Designing a minibinder against a HigA family antidote protein

The target is a bacterial addiction module antidote protein of the HigA family.

Target sequence: MSQKLTPARVPTPGKILSRELEARGWTQKDLAEIMGRPVQTINEIIRGSKQITPETAIELSQALGTSAEFWTNLEAKYWLL

Starting binder sequence: FEGMSADEFLRVADVMVDEALEAVGPGSRAPAEEAIRRMEDIAANGSLSSDERRRQQMEVLRDFYEKAKAIANQ

Predicted complex (target, then binder):
């Protein structure tokens, strides 16, 4: 029934995105300008209140050097370990 | 994670290790730093195939979680 390890779930896309911005020294506004999106969209993704659409996944992939599937799969994943 | 590159896996694992370090406390810092360094080295290892890099990174992450659990249970 229950599967208990320490929390070894895939982090939310918002957590990953926030870490990427920190590593690059970018503000949310910087990313928004690169993507051509309102900064509020980035904020909502980071907070977890907005899902990443396929179009947004492509834009993130181009800005951050990932595959688009990386972002859409983070929305769907629940465990790695 | 089957289609995830070693660099992409590292982006995910970095967050996971950092969250575990925060939850467990400073006793897990050295293991956390070692795990990150090891996974970075694996990602940069051009001698390994993409699948092998990901497999070895998974092993490092698993090993870290076992250490973190042990520290948390002390």
């Amino acid at each position: 029934m229950s599967q208990k390890l320490t929390p070894a779930r895939v982090p939310t896309p918002g957590k990953i995105l926030s870490r990427e911005l920190e590593a690059r020294g970018w503000t949310q506004k910087d990313l928004a300008e690169i993507m051509g999106r309102p900064v509020q969209t980035i904020n909502e993704i980071i907070r977890g209140s907005k899902q990443i659409t396929p179009e947004t996944a492509i834009e993130l992939s181009q800005a951050l050097g990932t595959s688009a599937e990386f972002w859409t799969n983070l929305e769907a994943k629940y465990w790695l370990l | 994670f089957e289609g995830m590159s070693a660099d992409e896996f590292l982006r995910v694992a970095d967050v996971m290790v950092d969250e575990a370090l925060e939850a467990v406390g400073p006793g897990s810092r050295a293991p956390a730093e070692e795990a990150i360094r090891r996974m970075e080295d694996i990602a940069a290892n051009g001698s390994l195939s993409s699948d092998e890099r990901r497999r070895q990174q998974m092993e490092v992450l698993r090993d870290f979680y076992e250490k973190a659990k042990a520290i948390a249970n002390q």

Every structure and effect described here comes from computational prediction, and none has been confirmed by experiment.

The first variant combines Glu8Asp, Asp18Glu and Lys69Ala, and its predicted affinity is lower than that of the template, the best design so far, which here is the starting binder. In the template, binder Glu8 hydrogen bonds to target Ser67 and rests against target Phe70, while binder Asp18 forms a salt bridge with target Arg19. The shorter Asp8 may fit less well, but the variant cannot be placed reliably on the target, and any of the substitutions could be responsible.

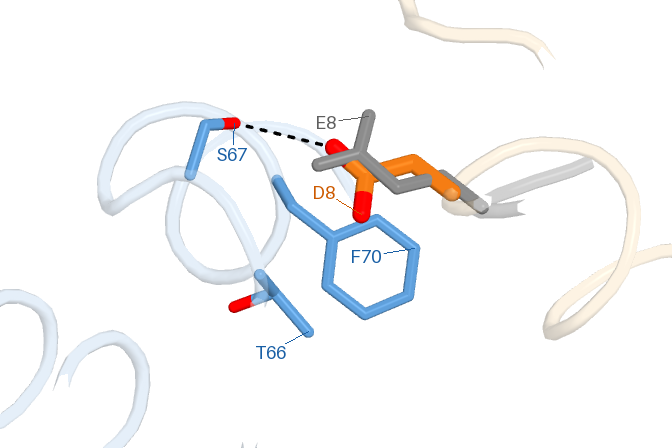
Glu8Asp near target Thr66, Ser67 and Phe70, with the old side chain in gray, the new one in orange and target residues in blue. These views use one predicted model apiece and draw its polar contacts as dashes; the text follows the consensus of the predictions, so the two can differ.

With Met16Ala, Glu19Asp and Leu61Gln, predicted affinity is much lower. On the binder's first helix, Met16 lies against target Pro11 and Leu80, and Glu19 pairs with target Lys15. Binder Leu61, on the third helix, only grazes target Leu81. No dependable binding mode emerges, so the cost of shortening the two contact residues is a plausible explanation only.

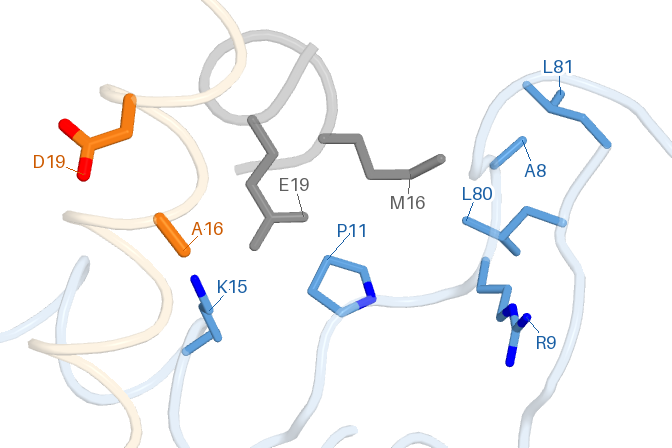
Met16Ala and Glu19Asp overlaid on the template's pose, near target Pro11, Lys15 and Leu80.

Lys69Ala alone leaves predicted affinity essentially unchanged, and the template stays. Lysine and alanine both just brush target Leu5 from the third helix, so the long, charged side chain appears to contribute little.

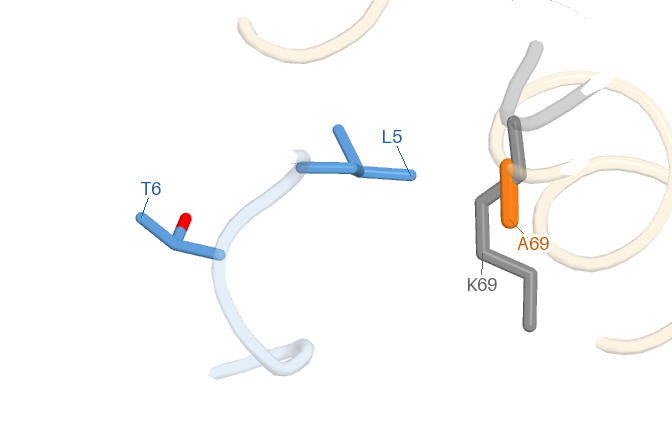
Lys69Ala beside target Leu5 and Thr6.

For Met16Glu, predicted affinity is far lower. The methionine's partners, target Pro11 and Leu80, are nonpolar, and a carboxylate placed against them would give up water with little in return. The variant's position on the target is uncertain, but this single substitution suggests that binder position 16 should stay hydrophobic.

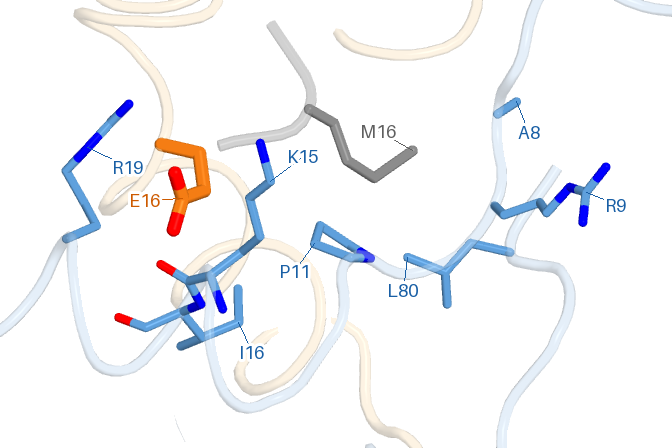
Met16Glu overlaid on the template's pose, near target Pro11, Lys15, Ile16 and Leu80.

Next come Glu8Ile, Asp18Trp and Glu19Trp, which together give much lower predicted affinity. All three replace acidic residues on the first helix with hydrophobic ones. The new side chains cannot make the old hydrogen bonds to target Ser67 or the salt bridges to target Arg19 and Lys15. That loss may be why no convincing complex is predicted, though the added bulk could also matter.

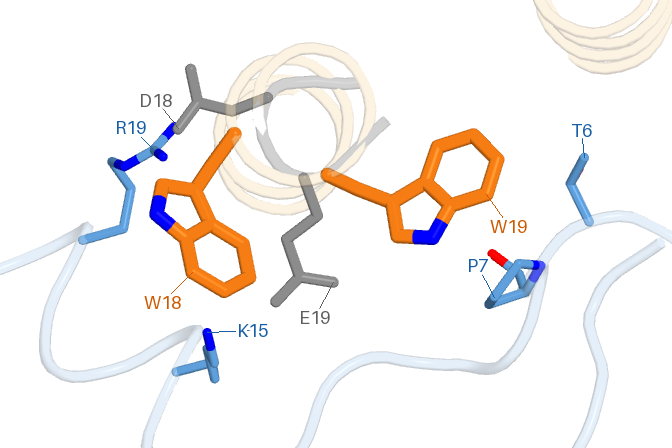
Asp18Trp and Glu19Trp overlaid on the template's pose, near target Lys15 and Arg19.

Pairing Arg62Val with Tyr65Phe lowers predicted affinity. On the third helix, binder Arg62 has only marginal contact with target Leu81, while binder Tyr65 sits against target Ala8 and Leu81. Phenylalanine keeps the ring, and the old contacts offer no clear reason for the decline. Valine is less suited to a helix than arginine, but without a trustworthy pose the cause remains open.

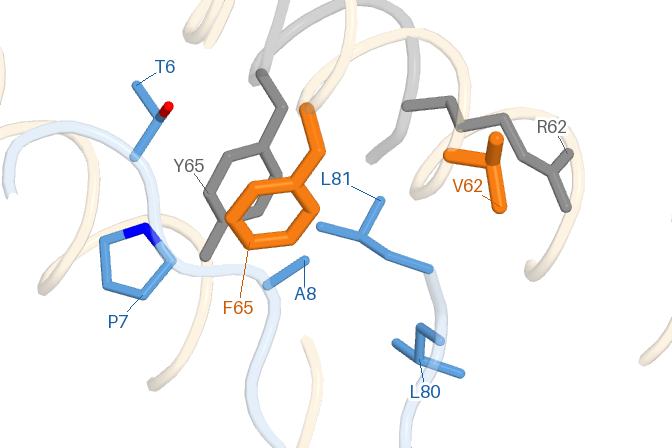
Arg62Val and Tyr65Phe near target Ala8, Leu80 and Leu81.

A variant carrying Val12Ile, Met16Asp and Tyr65Phe has far lower predicted affinity. Binder Val12 nestles among target Pro11, Ile16 and Phe70, where a larger side chain might be crowded. Asp16 again brings an acid to a nonpolar surface, echoing Met16Glu. That is a likely contributor, although the binding mode is unresolved and the other substitutions may share in the loss.

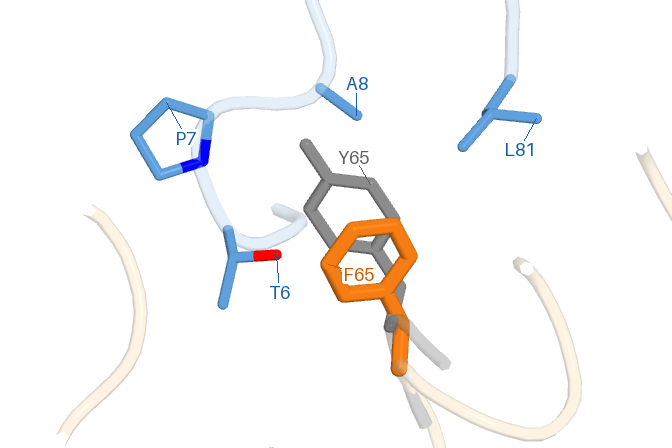
Tyr65Phe overlaid on the template's pose, near target Ala8 and Leu81.

With Asp14Arg, Asp18Glu and Ala23Glu, predicted affinity is higher, and this variant becomes the template. Binder Ala23 had no consistent partner, whereas Glu23 reaches target Leu5 and Thr6 and hydrogen bonds to the threonine, including its backbone. The longer Glu18 keeps the salt bridge to target Arg19 and now also lies along that side chain. Binder Glu8 gains contact with target Thr66.

Arg14, meanwhile, trades a salt bridge with target Arg19 for a nearby like charge. The glutamates plausibly outweigh this, but none of the three substitutions is tested alone.

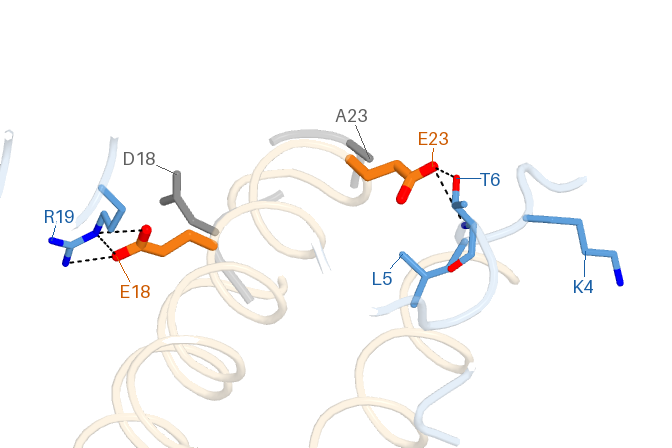
Ala23Glu and Asp18Glu with target Leu5, Thr6 and Arg19.

Introducing Arg14Trp, Ala20Ile and Ala72Met gives lower predicted affinity. Trp14 removes the like charge beside target Arg19 but finds no steady partner. Binder Ala20 and Ala72 lightly touched the target's N-terminal stretch around Leu5, and their larger replacements lose even that. Binder Glu8 also loses its contact with target Thr66, and Glu23 no longer rests against target Thr6. The extra bulk seems to disturb the fit without adding to it.

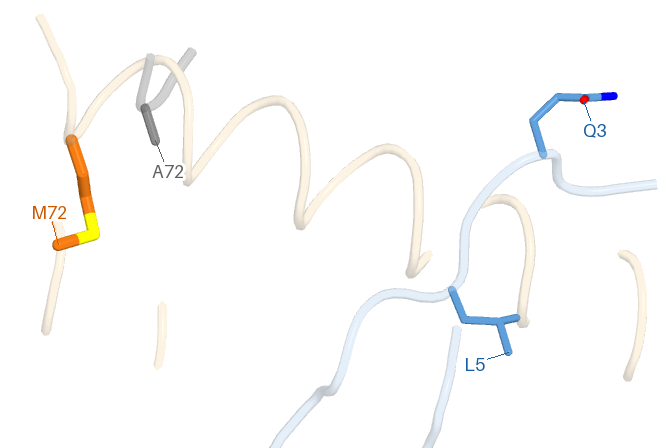
Ala72Met near target Gln3 and Leu5.

Tyr65Met together with Lys69Ala raises predicted affinity, and both substitutions pass into the template. Binder Tyr65 had been lying against target Leu5, Ala8 and Leu81, yet neither Met65 nor Ala69 makes a lasting contact. The gains appear at the binder's N-terminus, where Glu2 forms a backbone hydrogen bond to target Trp79 and Met4 settles against the same residue.

Removing the ring may let the binder seat itself differently. The earlier neutral result for Lys69Ala points toward Met65, but it came from a different template and does not settle the credit.

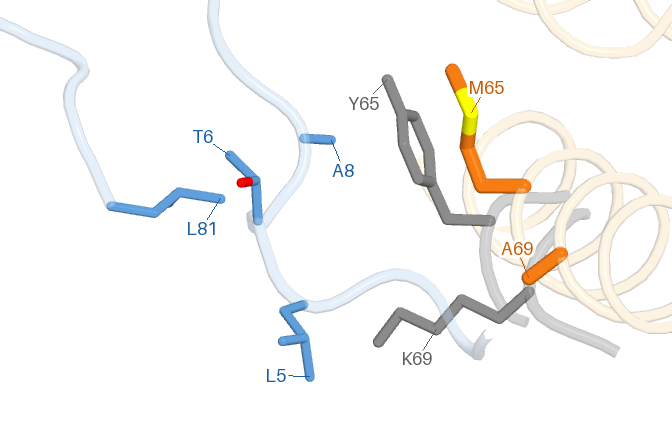
Tyr65Met and Lys69Ala near target Leu5, Ala8 and Leu81.

For Phe1Asn, Glu18Val and Glu19Asp, predicted affinity is much lower. Binder Phe1 had rested on target Val10, while Asn1 merely skims target Glu69. Val18 cannot form the salt bridge to target Arg19. Asp19 pairs with both target Lys15 and Arg19, but the binder shifts: although its Val15 gains contact with target Lys15, its Glu2 loses the bond to target Trp79 and its Arg11 lets go of target Leu64 and Thr66. The new pairing apparently cannot make up for these losses.

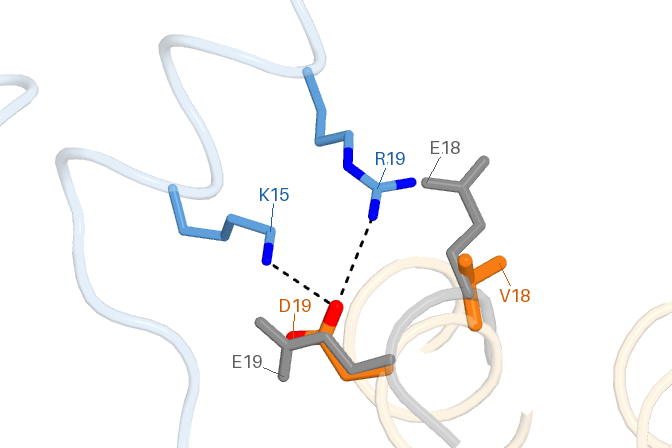
Glu18Val and Glu19Asp facing target Lys15 and Arg19.

Asn73Ile makes no appreciable difference to predicted affinity and is not carried forward. Near the end of the binder's third helix, the asparagine grazed target Ser2, Gln3 and Lys4, and the isoleucine grazes target Leu5. So little contact probably gives a hydrophobic side chain nothing to gain.

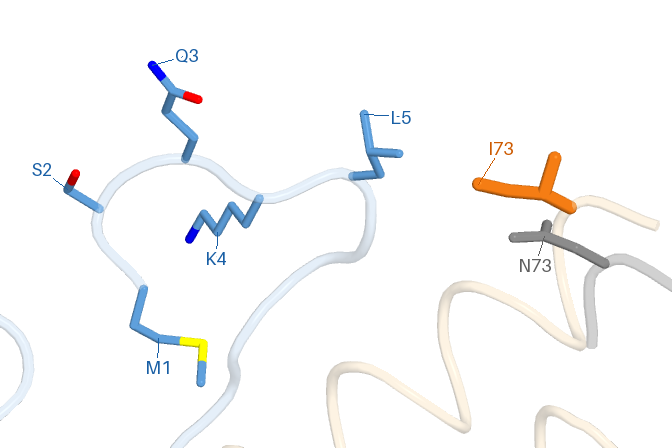
Asn73Ile beside target residues Met1 through Leu5.

Combining Glu8Asp, Arg38Ile and Val60Ile leaves predicted affinity far lower. Asp8 retains the hydrogen bonds to target Ser67 and the contact with Phe70, but not the contact with Thr66. Binder Glu2 and Arg11 also lose their hydrogen bonds to target Trp79 and Leu64. Both variants containing Asp8 fare poorly, suggesting that glutamate's length matters. Still, binder positions 38 and 60, which have no steady target contact before or after, could act through the binder's fold.

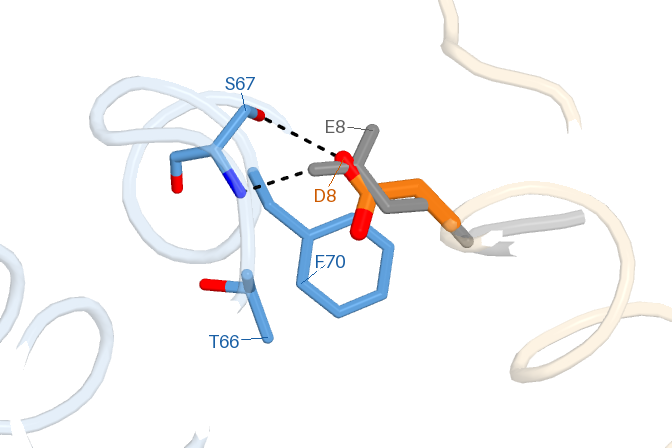
Glu8Asp with target Thr66, Ser67 and Phe70.

With Glu23Tyr alone, predicted affinity is much lower. In this template's model, binder Glu23 only brushes target Lys4, and the tyrosine finds no stable partner. Binder Phe1 gains contact with target Trp79 and Arg14 moves clear of target Arg19, but the bond from binder Glu2 to Trp79 disappears. The local contacts hardly explain so large a drop, though glutamate's earlier hydrogen bonds to target Thr6 suggest a role that tyrosine cannot fill.

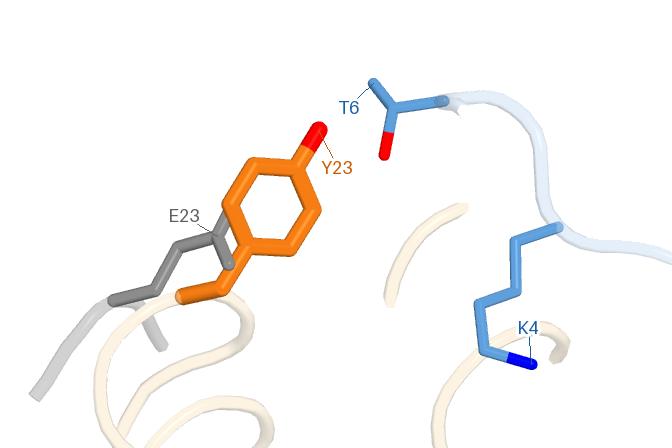
Glu23Tyr near target Lys4 and Thr6.

Ala43Leu gives higher predicted affinity and joins the template. Position 43 is on the binder's second helix, and neither side chain makes steady contact with the target, so the interface does not explain the gain. Leucine may help hold the binder's own helices together.

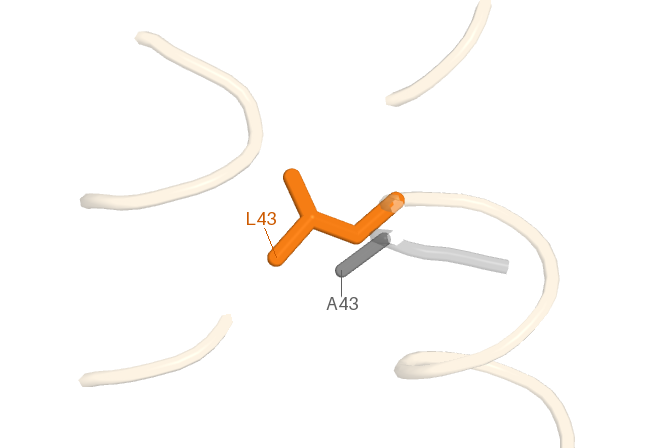
Ala43Leu, with no target residue close enough to be drawn.

After Met4Val, predicted affinity is far lower. From the binder's N-terminal loop, Met4 spans target Phe70 and Trp79, whereas the short, branched valine reaches only Trp79. Binder Glu2 loses its bond to Trp79, and binder Glu23 loses the contact with target Leu5 and the bond to the Thr6 backbone that it has in this template. Methionine's reach and flexibility appear to help seat the whole binder.

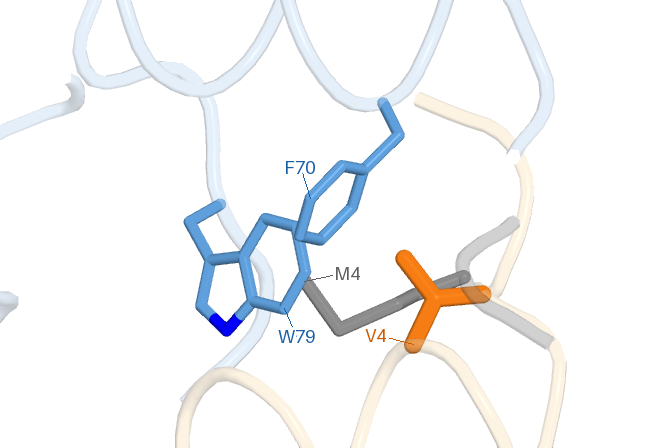
Met4Val with target Phe70 and Trp79.

Together, Arg11Glu and Asn73Asp give much lower predicted affinity. Binder Arg11 forms a salt bridge with target Glu20, hydrogen bonds to the backbone of target Leu64 and lies against target Thr66, despite the like charge of target Arg24 nearby. Glutamate would instead face an acid with another acid. The variant has no reliable placement, but this reversal is the likelier cause, since binder Asn73 only skims target Gln3 and tolerated isoleucine earlier.

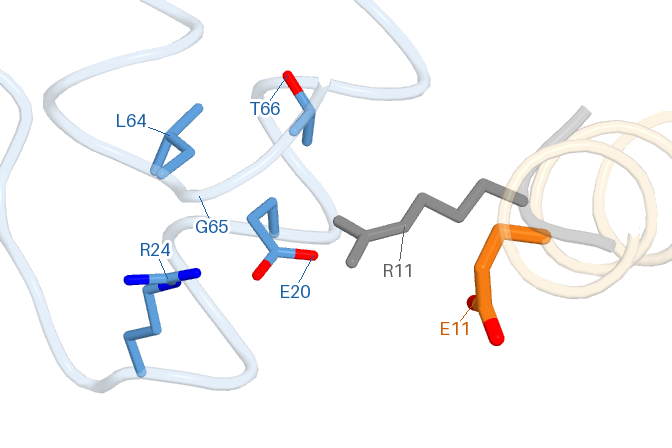
Arg11Glu among target Glu20, Arg24, Leu64 and Thr66.

The best design overall carries Asp14Arg, Asp18Glu, Ala23Glu, Ala43Leu, Tyr65Met and Lys69Ala. Its interface is modelled with confidence, and its predicted affinity is much higher than that of the starting binder.

Final binder sequence: FEGMSADEFLRVARVMVEEALEEVGPGSRAPAEEAIRRMEDILANGSLSSDERRRQQMEVLRDFMEKAAAIANQ

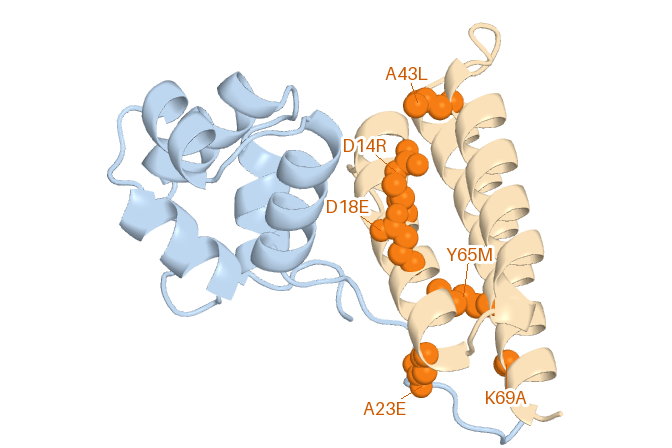
The final complex, with the target in pale blue, the binder in pale orange and side chains that differ from the start as orange spheres.

For this target, the predictions favor an interface carried by the binder's first helix and the loop before it. Its center is hydrophobic: binder Val12, Val15 and Met16 cover the patch formed by target Pro11, Ile16 and Phe70. A long, flexible nonpolar residue at binder position 4 bridges target Phe70 and Trp79, helped by a backbone hydrogen bond from binder Glu2. Binder Phe1 and Val24 add nonpolar contacts with target Val10 and Leu5.

Around that center, the predictions favor long, charged side chains. On the binder, these are Glu8 for target Ser67 and Thr66, Arg11 for target Glu20 and the Leu64 backbone, Glu18 for target Arg19, Glu19 for target Lys15, and Glu23 for target Thr6. Support for positions 8, 11, 18 and 19 comes from contacts and combined substitutions, so it is less direct. The third helix needs little target contact, and leucine at binder position 43 helps from outside the interface.

The clearest things to avoid in the binder are an acid at position 16, a short branched residue like valine at 4, and tyrosine at 23. More tentatively, the predictions argue against reversing the charge at 11, shortening the glutamates at 8 and 19, or replacing the acids at the interface's edge with hydrophobic side chains.